The target is DNA-directed RNA polymerase subunit Rpo4.

Target sequence (residues cited without a prefix): MIVKNVINEELLTISEAKELLDRIKEERAEDVEEELGYELKKAIRHIDAFSKSDAKKSRALVTNLMELEKMKPEIAIRIADILPGTRDELRSIYAKERFILTTEDLDQMLDLVADVT

Starting antibody Fv (heavy chain H: and light chain L:, each numbered sequentially): VH: EVQLVQSGAEVKKPGASVKVSCKASGYDSTDFALHWVRQAPGQGLEWIGGINEKNNRPKYRQKFQGRVTMTADTSTSTVYMELSSLRSEDTAVYYCARNEYLSSSSYVTTTIHVWGQGTLVTVSS VL: DVQVTQSPSSLSASVGDRVTITCRSSQSLSNKLGVNRLSWYLHKPGKAPQLLIYEASYRASGVPDRFSGSGSGTDFTLTISSLQPEDFATYYCMQRRLRLYTFGQGTKVEIK

Here is the predicted structure of the unmutated complex.
Amino acid sequence: MIVKNVINEELLTISEAKELLDRIKEERAEDVEEELGYELKKAIRHIDAFSKSDAKKSRALVTNLMELEKMKPEIAIRIADILPGTRDELRSIYAKERFILTTEDLDQMLDLVADVT
Amino acid sequence: EVQLVQSGAEVKKPGASVKVSCKASGYDSTDFALHWVRQAPGQGLEWIGGINEKNNRPKYRQKFQGRVTMTADTSTSTVYMELSSLRSEDTAVYYCARNEYLSSSSYVTTTIHVWGQGTLVTVSS
Amino acid sequence: DVQVTQSPSSLSASVGDRVTITCRSSQSLSNKLGVNRLSWYLHKPGKAPQLLIYEASYRASGVPDRFSGSGSGTDFTLTISSLQPEDFATYYCMQRRLRLYTFGQGTKVEIK
């Protein structure tokens, strides 16, 4: 599930999507005549089930991961959503990527993930 | 509002160790890294290291590797820094400090924001 | 290791003066998203340091408008547009990279 800005496409972490949907939900709750549709409620439940950190933590992790040479926004988002705890989990995230990861690369990434877990 | 309260001043002889505590008080729902920064007389601020309180994972400046140990006790919201093999040049005010997540229009970032009151450690013969 | 160097090491100024302090990094502090990992602090004797500017140009909550930060990459500037009596202090830039933090050597701003 991808949340898009019409003028700009910005990738959100699951936690960021949850925060956005919670604000939409609060705005609609203030309008008594509106209820969340079935598909929006289903999306919220999916996001709640898979969210592992709050939106600020997840975005800070994405920003910090983008310090690394062997990083792309899409990879940073997946790392922030999955919060890998092992080198093998990281290698799985990189399975279709062209980067060659050293042990040092993996340990740097795990170190950054550990700051939010 | 989060506050950081440090243990009191210490006087030590060269070769001894010192252990300074930093207790967080106040409500906070977000885990943050906590740091130790010192200032010797007439000198600037010097980062020693940091630790994530939740997972007890320290990172130290290389200069201090082998002499410093940082630990956290989550049950008391207290972080400790122990510096061993003290020398006269370790005389300084030691601050604990904490990151906060800060928002901008496009990004969320972290930096050191909340500081303890400082602990004077004096190393003299 | 990333090093940061401030200029000048000290300066004398009068109330109302415009003050400019620079910080130069040995490596770029911009990440791929254009985020500059540099902060500015004010420090007075006997008090804890105080955050002024984060991420090069964002003013921390409660910091007066006379404080501003600019720059990117390796070169950064803190500006005090009109110096006040409470602004006589030592100012530090601080960089962060991969969980390692480094302060500049400081700039002492003294009353003329």

All structures and binding effects described here are computed predictions, not measurements.

## Mutant 1

H:Val108Asp is a poorer predicted binder than the starting design, which remains the incumbent. In CDR-H3, the valine rests against Lys56 and Arg59, as does the aspartate. No salt bridge forms with either, suggesting that this site suits a nonpolar group despite its basic neighbours.

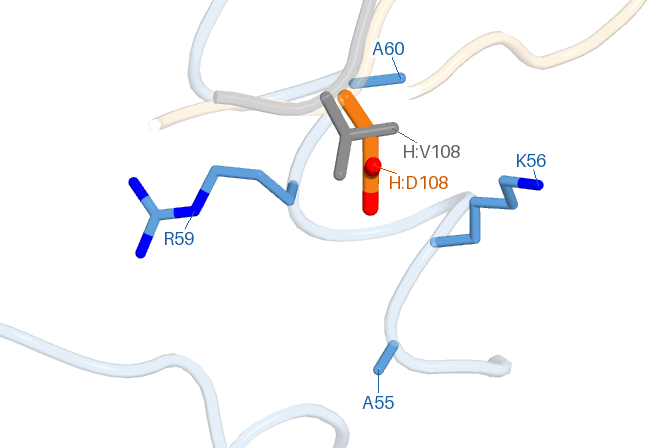
H:Val108Asp beside Lys56, Arg59 and Ala60, with the old side chain in gray, the new one in orange and target residues in blue. These views use one predicted model apiece and draw its polar contacts as dashes; only those that persist from model to model count as bonds in the text.

## Mutant 2

With L:Arg96Lys, computed binding goes up, and the mutant becomes the incumbent. Both versions of this CDR-L3 residue only graze Asn64 and Glu67. Elsewhere, H:Val108 gains contact with Ala60 and a hydrogen bond from its backbone to Thr63, so the benefit may be indirect.

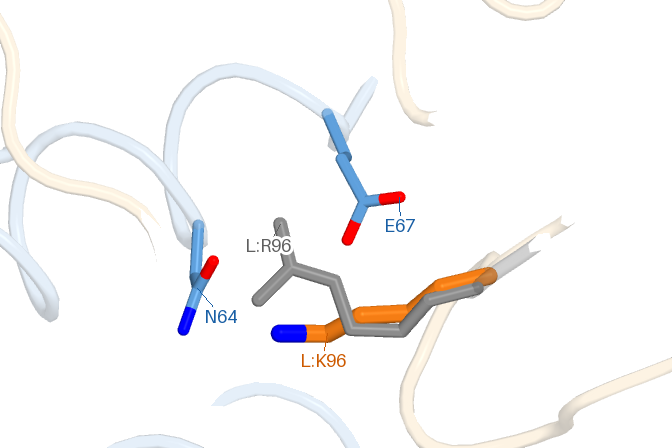
L:Arg96Lys with Asn64 and Glu67.

## Mutant 3

H:Val108Glu/L:Asn31Arg ranks worse than the incumbent. H:Val108 had contacted Arg59, Ala60 and Thr63, while L:Asn31 had hydrogen-bonded to the Thr63 backbone and lain against Met66 and Glu67. The antibody now docks differently, with H:Glu108 skimming Asp115 and L:Arg31 skimming Glu104, Asp107 and Asp111. Either larger, charged residue could be responsible.

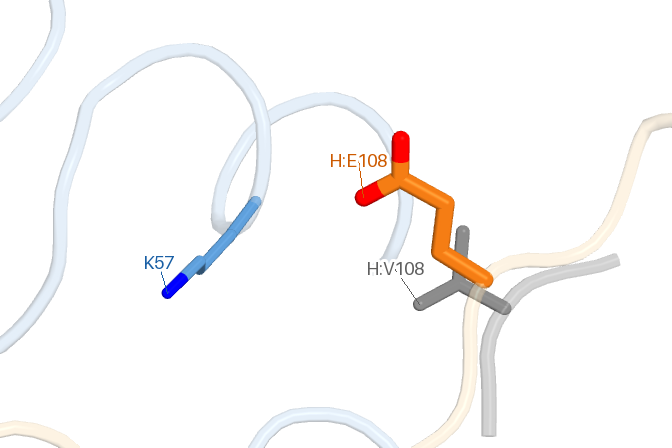
H:Val108Glu with Lys57, the old binder superposed on the new pose.

## Mutant 4

H:Ser106Gln/L:Leu98Arg is strongly disfavored by the calculation. No reliable binding mode emerges. In the incumbent, H:Ser106 scarcely reaches Glu10 and Arg59, whereas L:Leu98 sits against Glu67 and Leu68. Placing a charge at the leucine's site is a plausible cause, although the two effects are not separated.

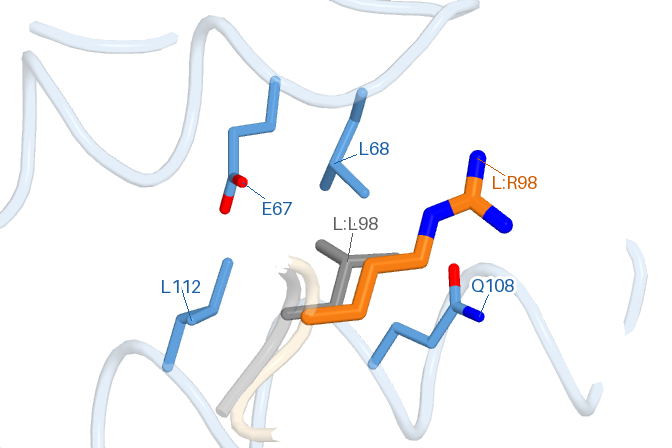
L:Leu98Arg overlaid on the earlier pose, with Glu67, Leu68, Gln108 and Leu112.

## Mutant 5

H:Asp31His reduces predicted binding. The CDR-H1 aspartate forms a salt bridge with Lys57, while histidine only brushes Thr117. Hydrogen bonds from H:Asn52 and H:Asn55 to the target backbone also disappear, as does the salt bridge from H:Lys59 to Asp111. This wider loosening may matter more than the lost charge.

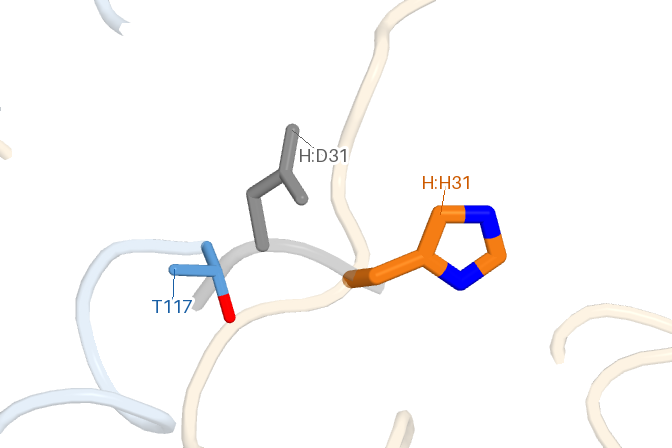
H:Asp31His with Thr117, the old binder superposed on the new pose.

## Mutant 6

Computed binding goes down with L:Arg99Lys. The CDR-L3 arginine forms salt bridges with both Asp111 and Asp115. Lysine adds contact with Leu112 but keeps only the Asp115 bridge, and H:Asn52 and H:Asn55 lose their hydrogen bonds to the target backbone. Arginine's broad guanidinium group probably spans these carboxylates, a helical turn apart, better than an amine can.

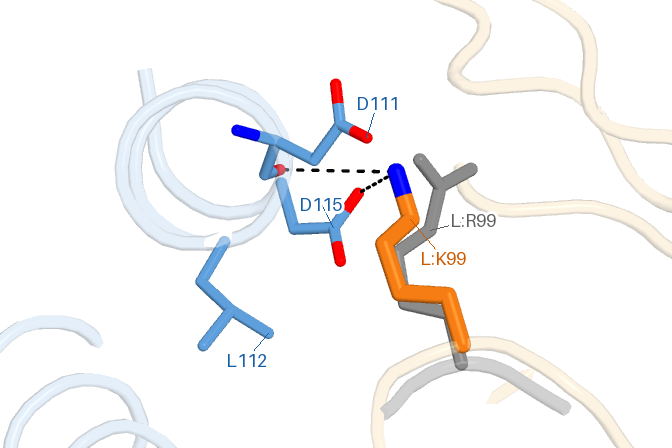
L:Arg99Lys with Asp111, Leu112 and Asp115.

## Mutant 7

H:Ser106Gly/L:Lys32Glu ranks far worse, and the antibody cannot be placed with confidence. H:Ser106 is peripheral, but L:Lys32 in CDR-L1 lies along Met66 and Glu69 and hydrogen-bonds to the backbone of Leu68, Glu69 and Met71. Glutamate cannot donate hydrogen bonds to backbone carbonyls and may be repelled by Glu69. Added flexibility from the glycine could also contribute.

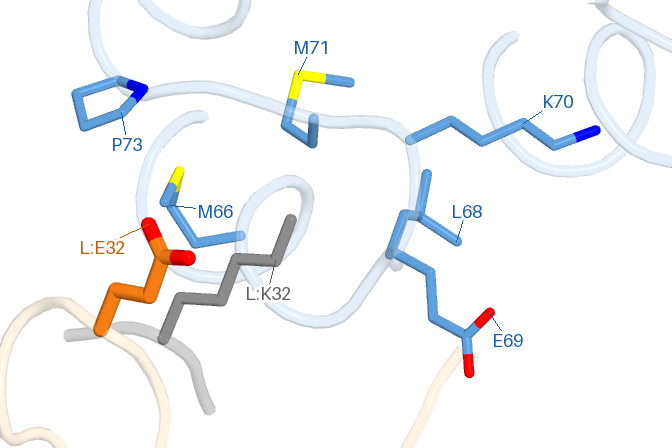
L:Lys32Glu with Met66, Leu68, Glu69 and Met71.

## Mutant 8

H:Ser106Arg leaves predicted binding essentially unchanged and is not retained. Where serine makes only marginal contact with Glu10 and Arg59, arginine forms a salt bridge with Glu10. An ion pair at the interface edge may barely repay the cost of displacing water and ordering a long side chain.

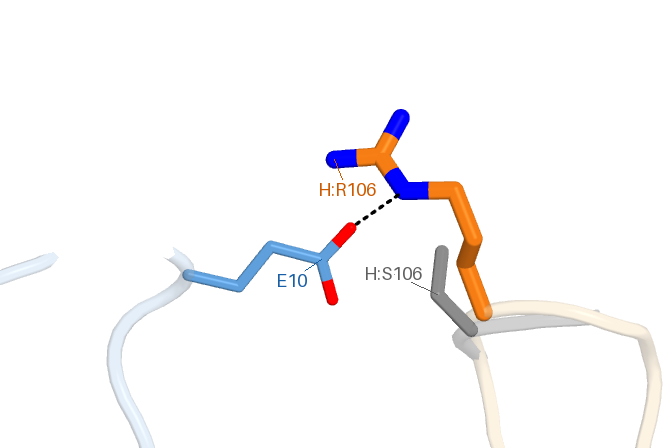
H:Ser106Arg with Glu10.

## Mutant 9

H:Ala33Ile/L:Arg37Phe is a better predicted binder and becomes the incumbent. H:Ala33 has no consistent target contact, but the larger isoleucine reaches Asp115. L:Phe37 gives up the arginine's salt bridge with Glu67 and lies against Thr63 and Glu67.

L:Lys96 now pairs with Glu67 and hydrogen-bonds to Asn64, and L:Arg99 gains contact with Leu112, although H:Lys59 loses its bridge to Asp111. The gain plausibly reflects fuller packing while Glu67 keeps a charged partner. Neither mutation can be credited alone.

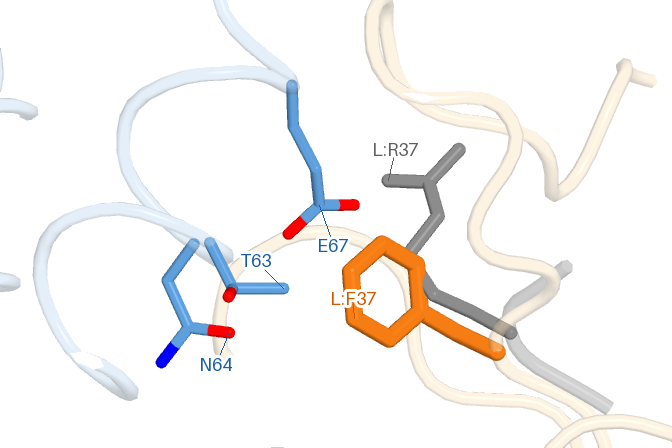
L:Arg37Phe with Thr63, Asn64 and Glu67.

## Mutant 10

H:Arg57Tyr/L:Lys96Arg ranks about level with the incumbent, which stands. In CDR-H2, tyrosine replaces a salt bridge to Asp111 with a hydrogen bond and rests on Asp111 and Ala114. L:Arg96 keeps the Asn64 bond but not the Glu67 bridge. H:Lys59 regains Asp111 and H:Asn55 bonds to Thr117, while H:Val108 loses Ala60. These changes may cancel.

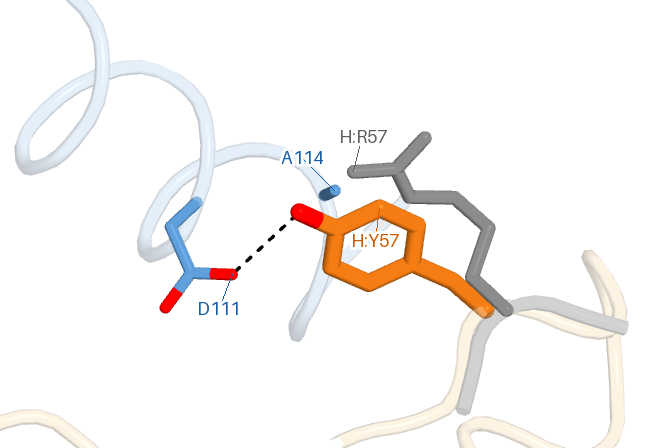
H:Arg57Tyr with Asp111 and Ala114.

## Mutant 11

Computed binding hardly moves with H:Ser106Asn/H:Thr109Ser, and the pair is not kept. Asparagine gains a hydrogen bond to Glu10. However, H:Ser109 lacks the threonine's faint contact with Thr63, and the H:Val108 backbone no longer bonds to that residue. CDR-H3 appears to trade one polar contact for another.

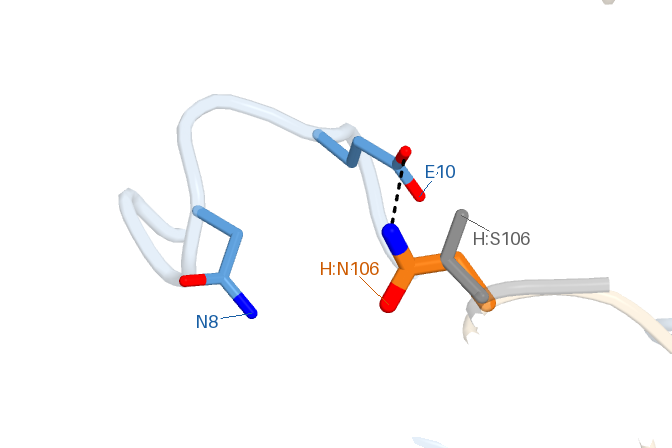
H:Ser106Asn with Asn8 and Glu10.

## Mutant 12

L:Lys96Gln/L:Leu98Thr is a much poorer predicted binder, with no dependable model of the complex. Both original residues engage Glu67, with L:Lys96 also reaching Asn64 and L:Leu98 reaching Leu68. Glutamine cannot form the lysine's salt bridge, and threonine offers less nonpolar surface than leucine. Either loss, or both, could explain the drop.

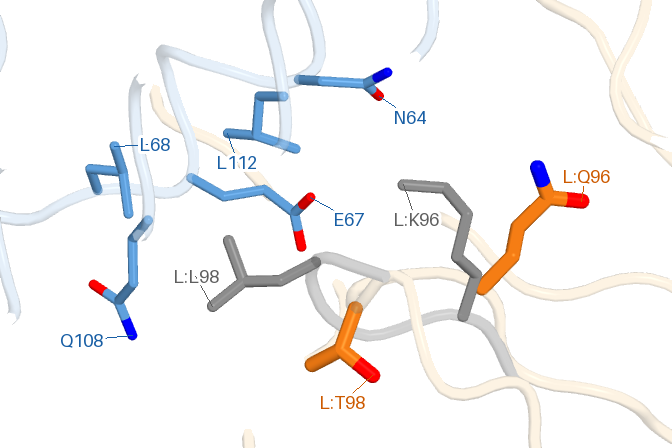
L:Lys96Gln/L:Leu98Thr overlaid on the earlier pose, with Asn64, Glu67, Leu68 and Leu112.

## Mutant 13

Predicted binding is greatly reduced by L:Asn31Ser/L:Val35Trp. Serine loses the asparagine's contacts with Thr63, Met66 and Glu67, while tryptophan keeps the valine's Thr63 contact and adds Met66. L:Lys32 loses its backbone bond with Met66 and its packing against Glu69, and H:Asp31 its bridge to Lys57. New H:Phe32 contacts with Asp115, Val116 and Thr117 do not compensate, suggesting that the close fit of CDR-L1 matters more.

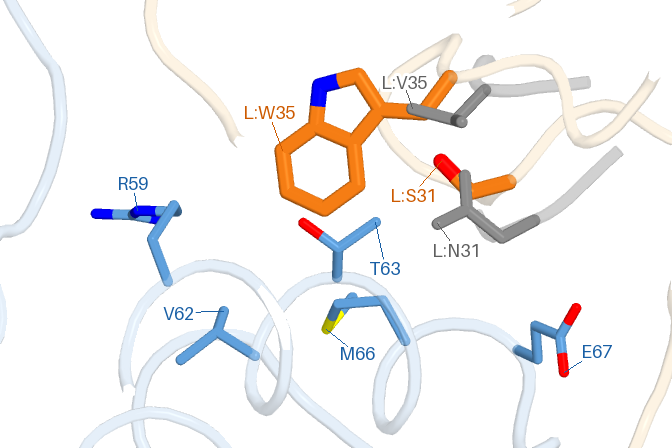
L:Asn31Ser/L:Val35Trp with Thr63, Met66 and Glu67.

## Mutant 14

H:Asp31Trp/H:Asn55Gln is neither favored nor disfavored by the calculation, so the incumbent stays. Tryptophan reduces the Lys57 salt bridge to a glancing contact. Glutamine hydrogen-bonds to Thr117, where asparagine only grazed Ala114. The bridge may be dispensable, or the new bond may offset its loss.

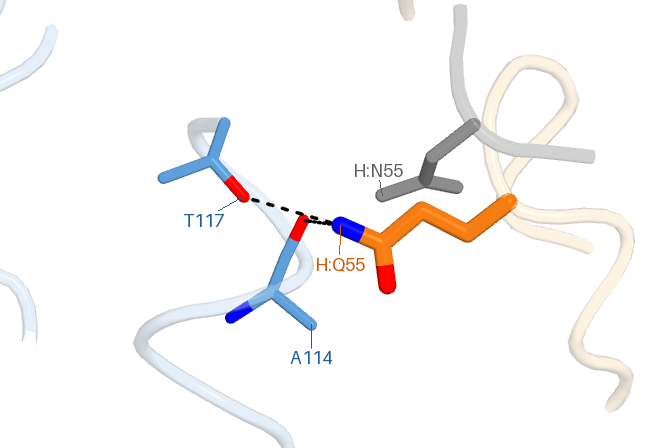
H:Asn55Gln with Ala114 and Thr117.

## Mutant 15

H:Ser29Phe/H:Ser104Thr ranks about the same and is not adopted. Neither position holds a stable target contact before or after mutation, which probably explains the tolerance. A new hydrogen bond from the H:Asp31 backbone to Lys57 brings no evident benefit.

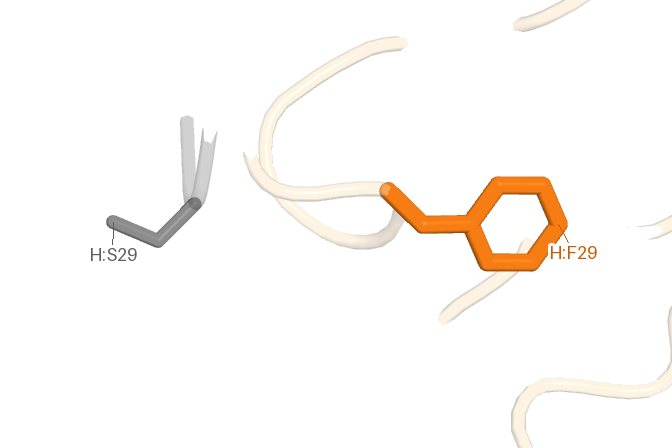
H:Ser29Phe, with the old binder superposed on the new pose and no target residue near enough to draw.

## Mutant 16

With L:Ser30Arg, predicted binding is effectively unchanged, and the serine stays. Although this position adjoins the contacting part of CDR-L1, neither side chain engages the target consistently. Elsewhere, H:Ser106 gains a hydrogen bond to Glu10, again a contact without apparent reward.

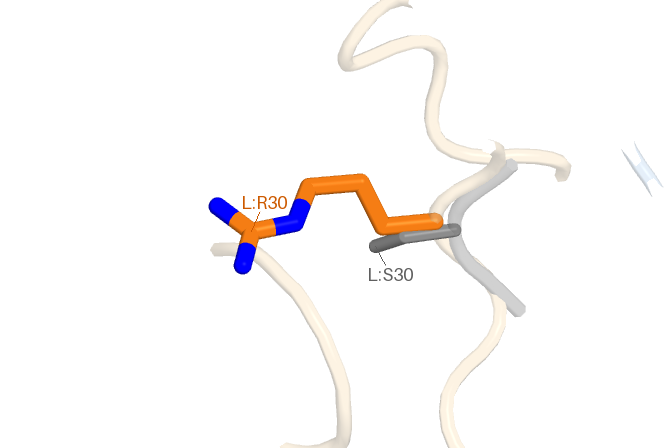
L:Ser30Arg, with no target residue near enough to draw.

## Mutant 17

Computed binding goes down sharply with L:Leu98Gly. The backbone still hydrogen-bonds to Glu67, but packing against Glu67 and Leu68 is gone. L:Lys96 also loses its Glu67 salt bridge, and L:Arg99 its Asp111 bridge and Leu112 contact. Leucine probably both fills this site and steadies CDR-L3, which also fits the double mutants carrying arginine or threonine here.

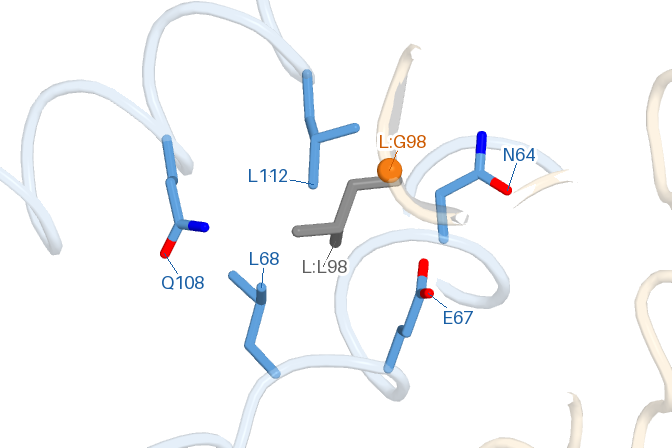
L:Leu98Gly with Glu67, Leu68, Gln108 and Leu112.

## Final design and target preferences

The best design is mutant 9, which carries H:Ala33Ile/L:Arg37Phe/L:Arg96Lys. It ranks far better than the start, and its interface is predicted with moderate confidence.

Final sequence: VH: EVQLVQSGAEVKKPGASVKVSCKASGYDSTDFILHWVRQAPGQGLEWIGGINEKNNRPKYRQKFQGRVTMTADTSTSTVYMELSSLRSEDTAVYYCARNEYLSSSSYVTTTIHVWGQGTLVTVSS VL: DVQVTQSPSSLSASVGDRVTITCRSSQSLSNKLGVNFLSWYLHKPGKAPQLLIYEASYRASGVPDRFSGSGSGTDFTLTISSLQPEDFATYYCMQKRLRLYTFGQGTKVEIK

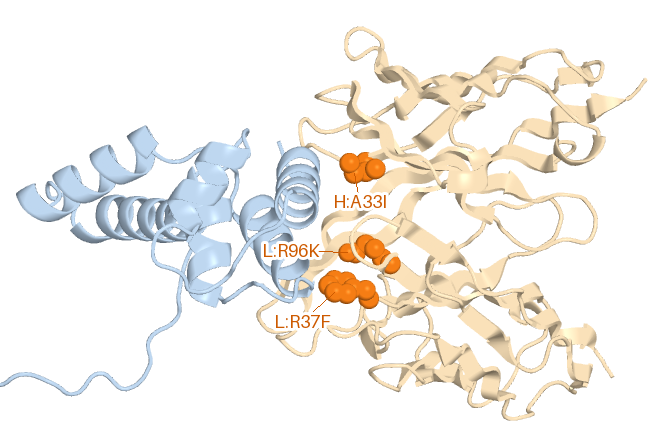
The final complex, with the target in pale blue, the binder in pale orange and side chains that differ from the start as orange spheres.

The predictions favor a light chain fitted closely to the target from Thr63 to Met71. This means a bulky aliphatic residue at L:Leu98, hydrogen-bond donors for the target backbone at L:Asn31 and L:Lys32, and a compact L:Val35, although the last three were changed only in double mutants. The hydrophobic pair H:Ile33 and L:Phe37 is favored, with L:Lys96 supplying a charge for Glu67. Asp111 and Asp115 are better served by L:Arg99 than by lysine, and the surface around Arg59 by nonpolar H:Val108 than by an acid.

The calculations argue against replacing L:Leu98, reversing the charge of L:Lys32 or reshaping the contacting part of CDR-L1. Extra polar contacts to Glu10 and mutations at positions that do not reach the target bring no clear predicted gain.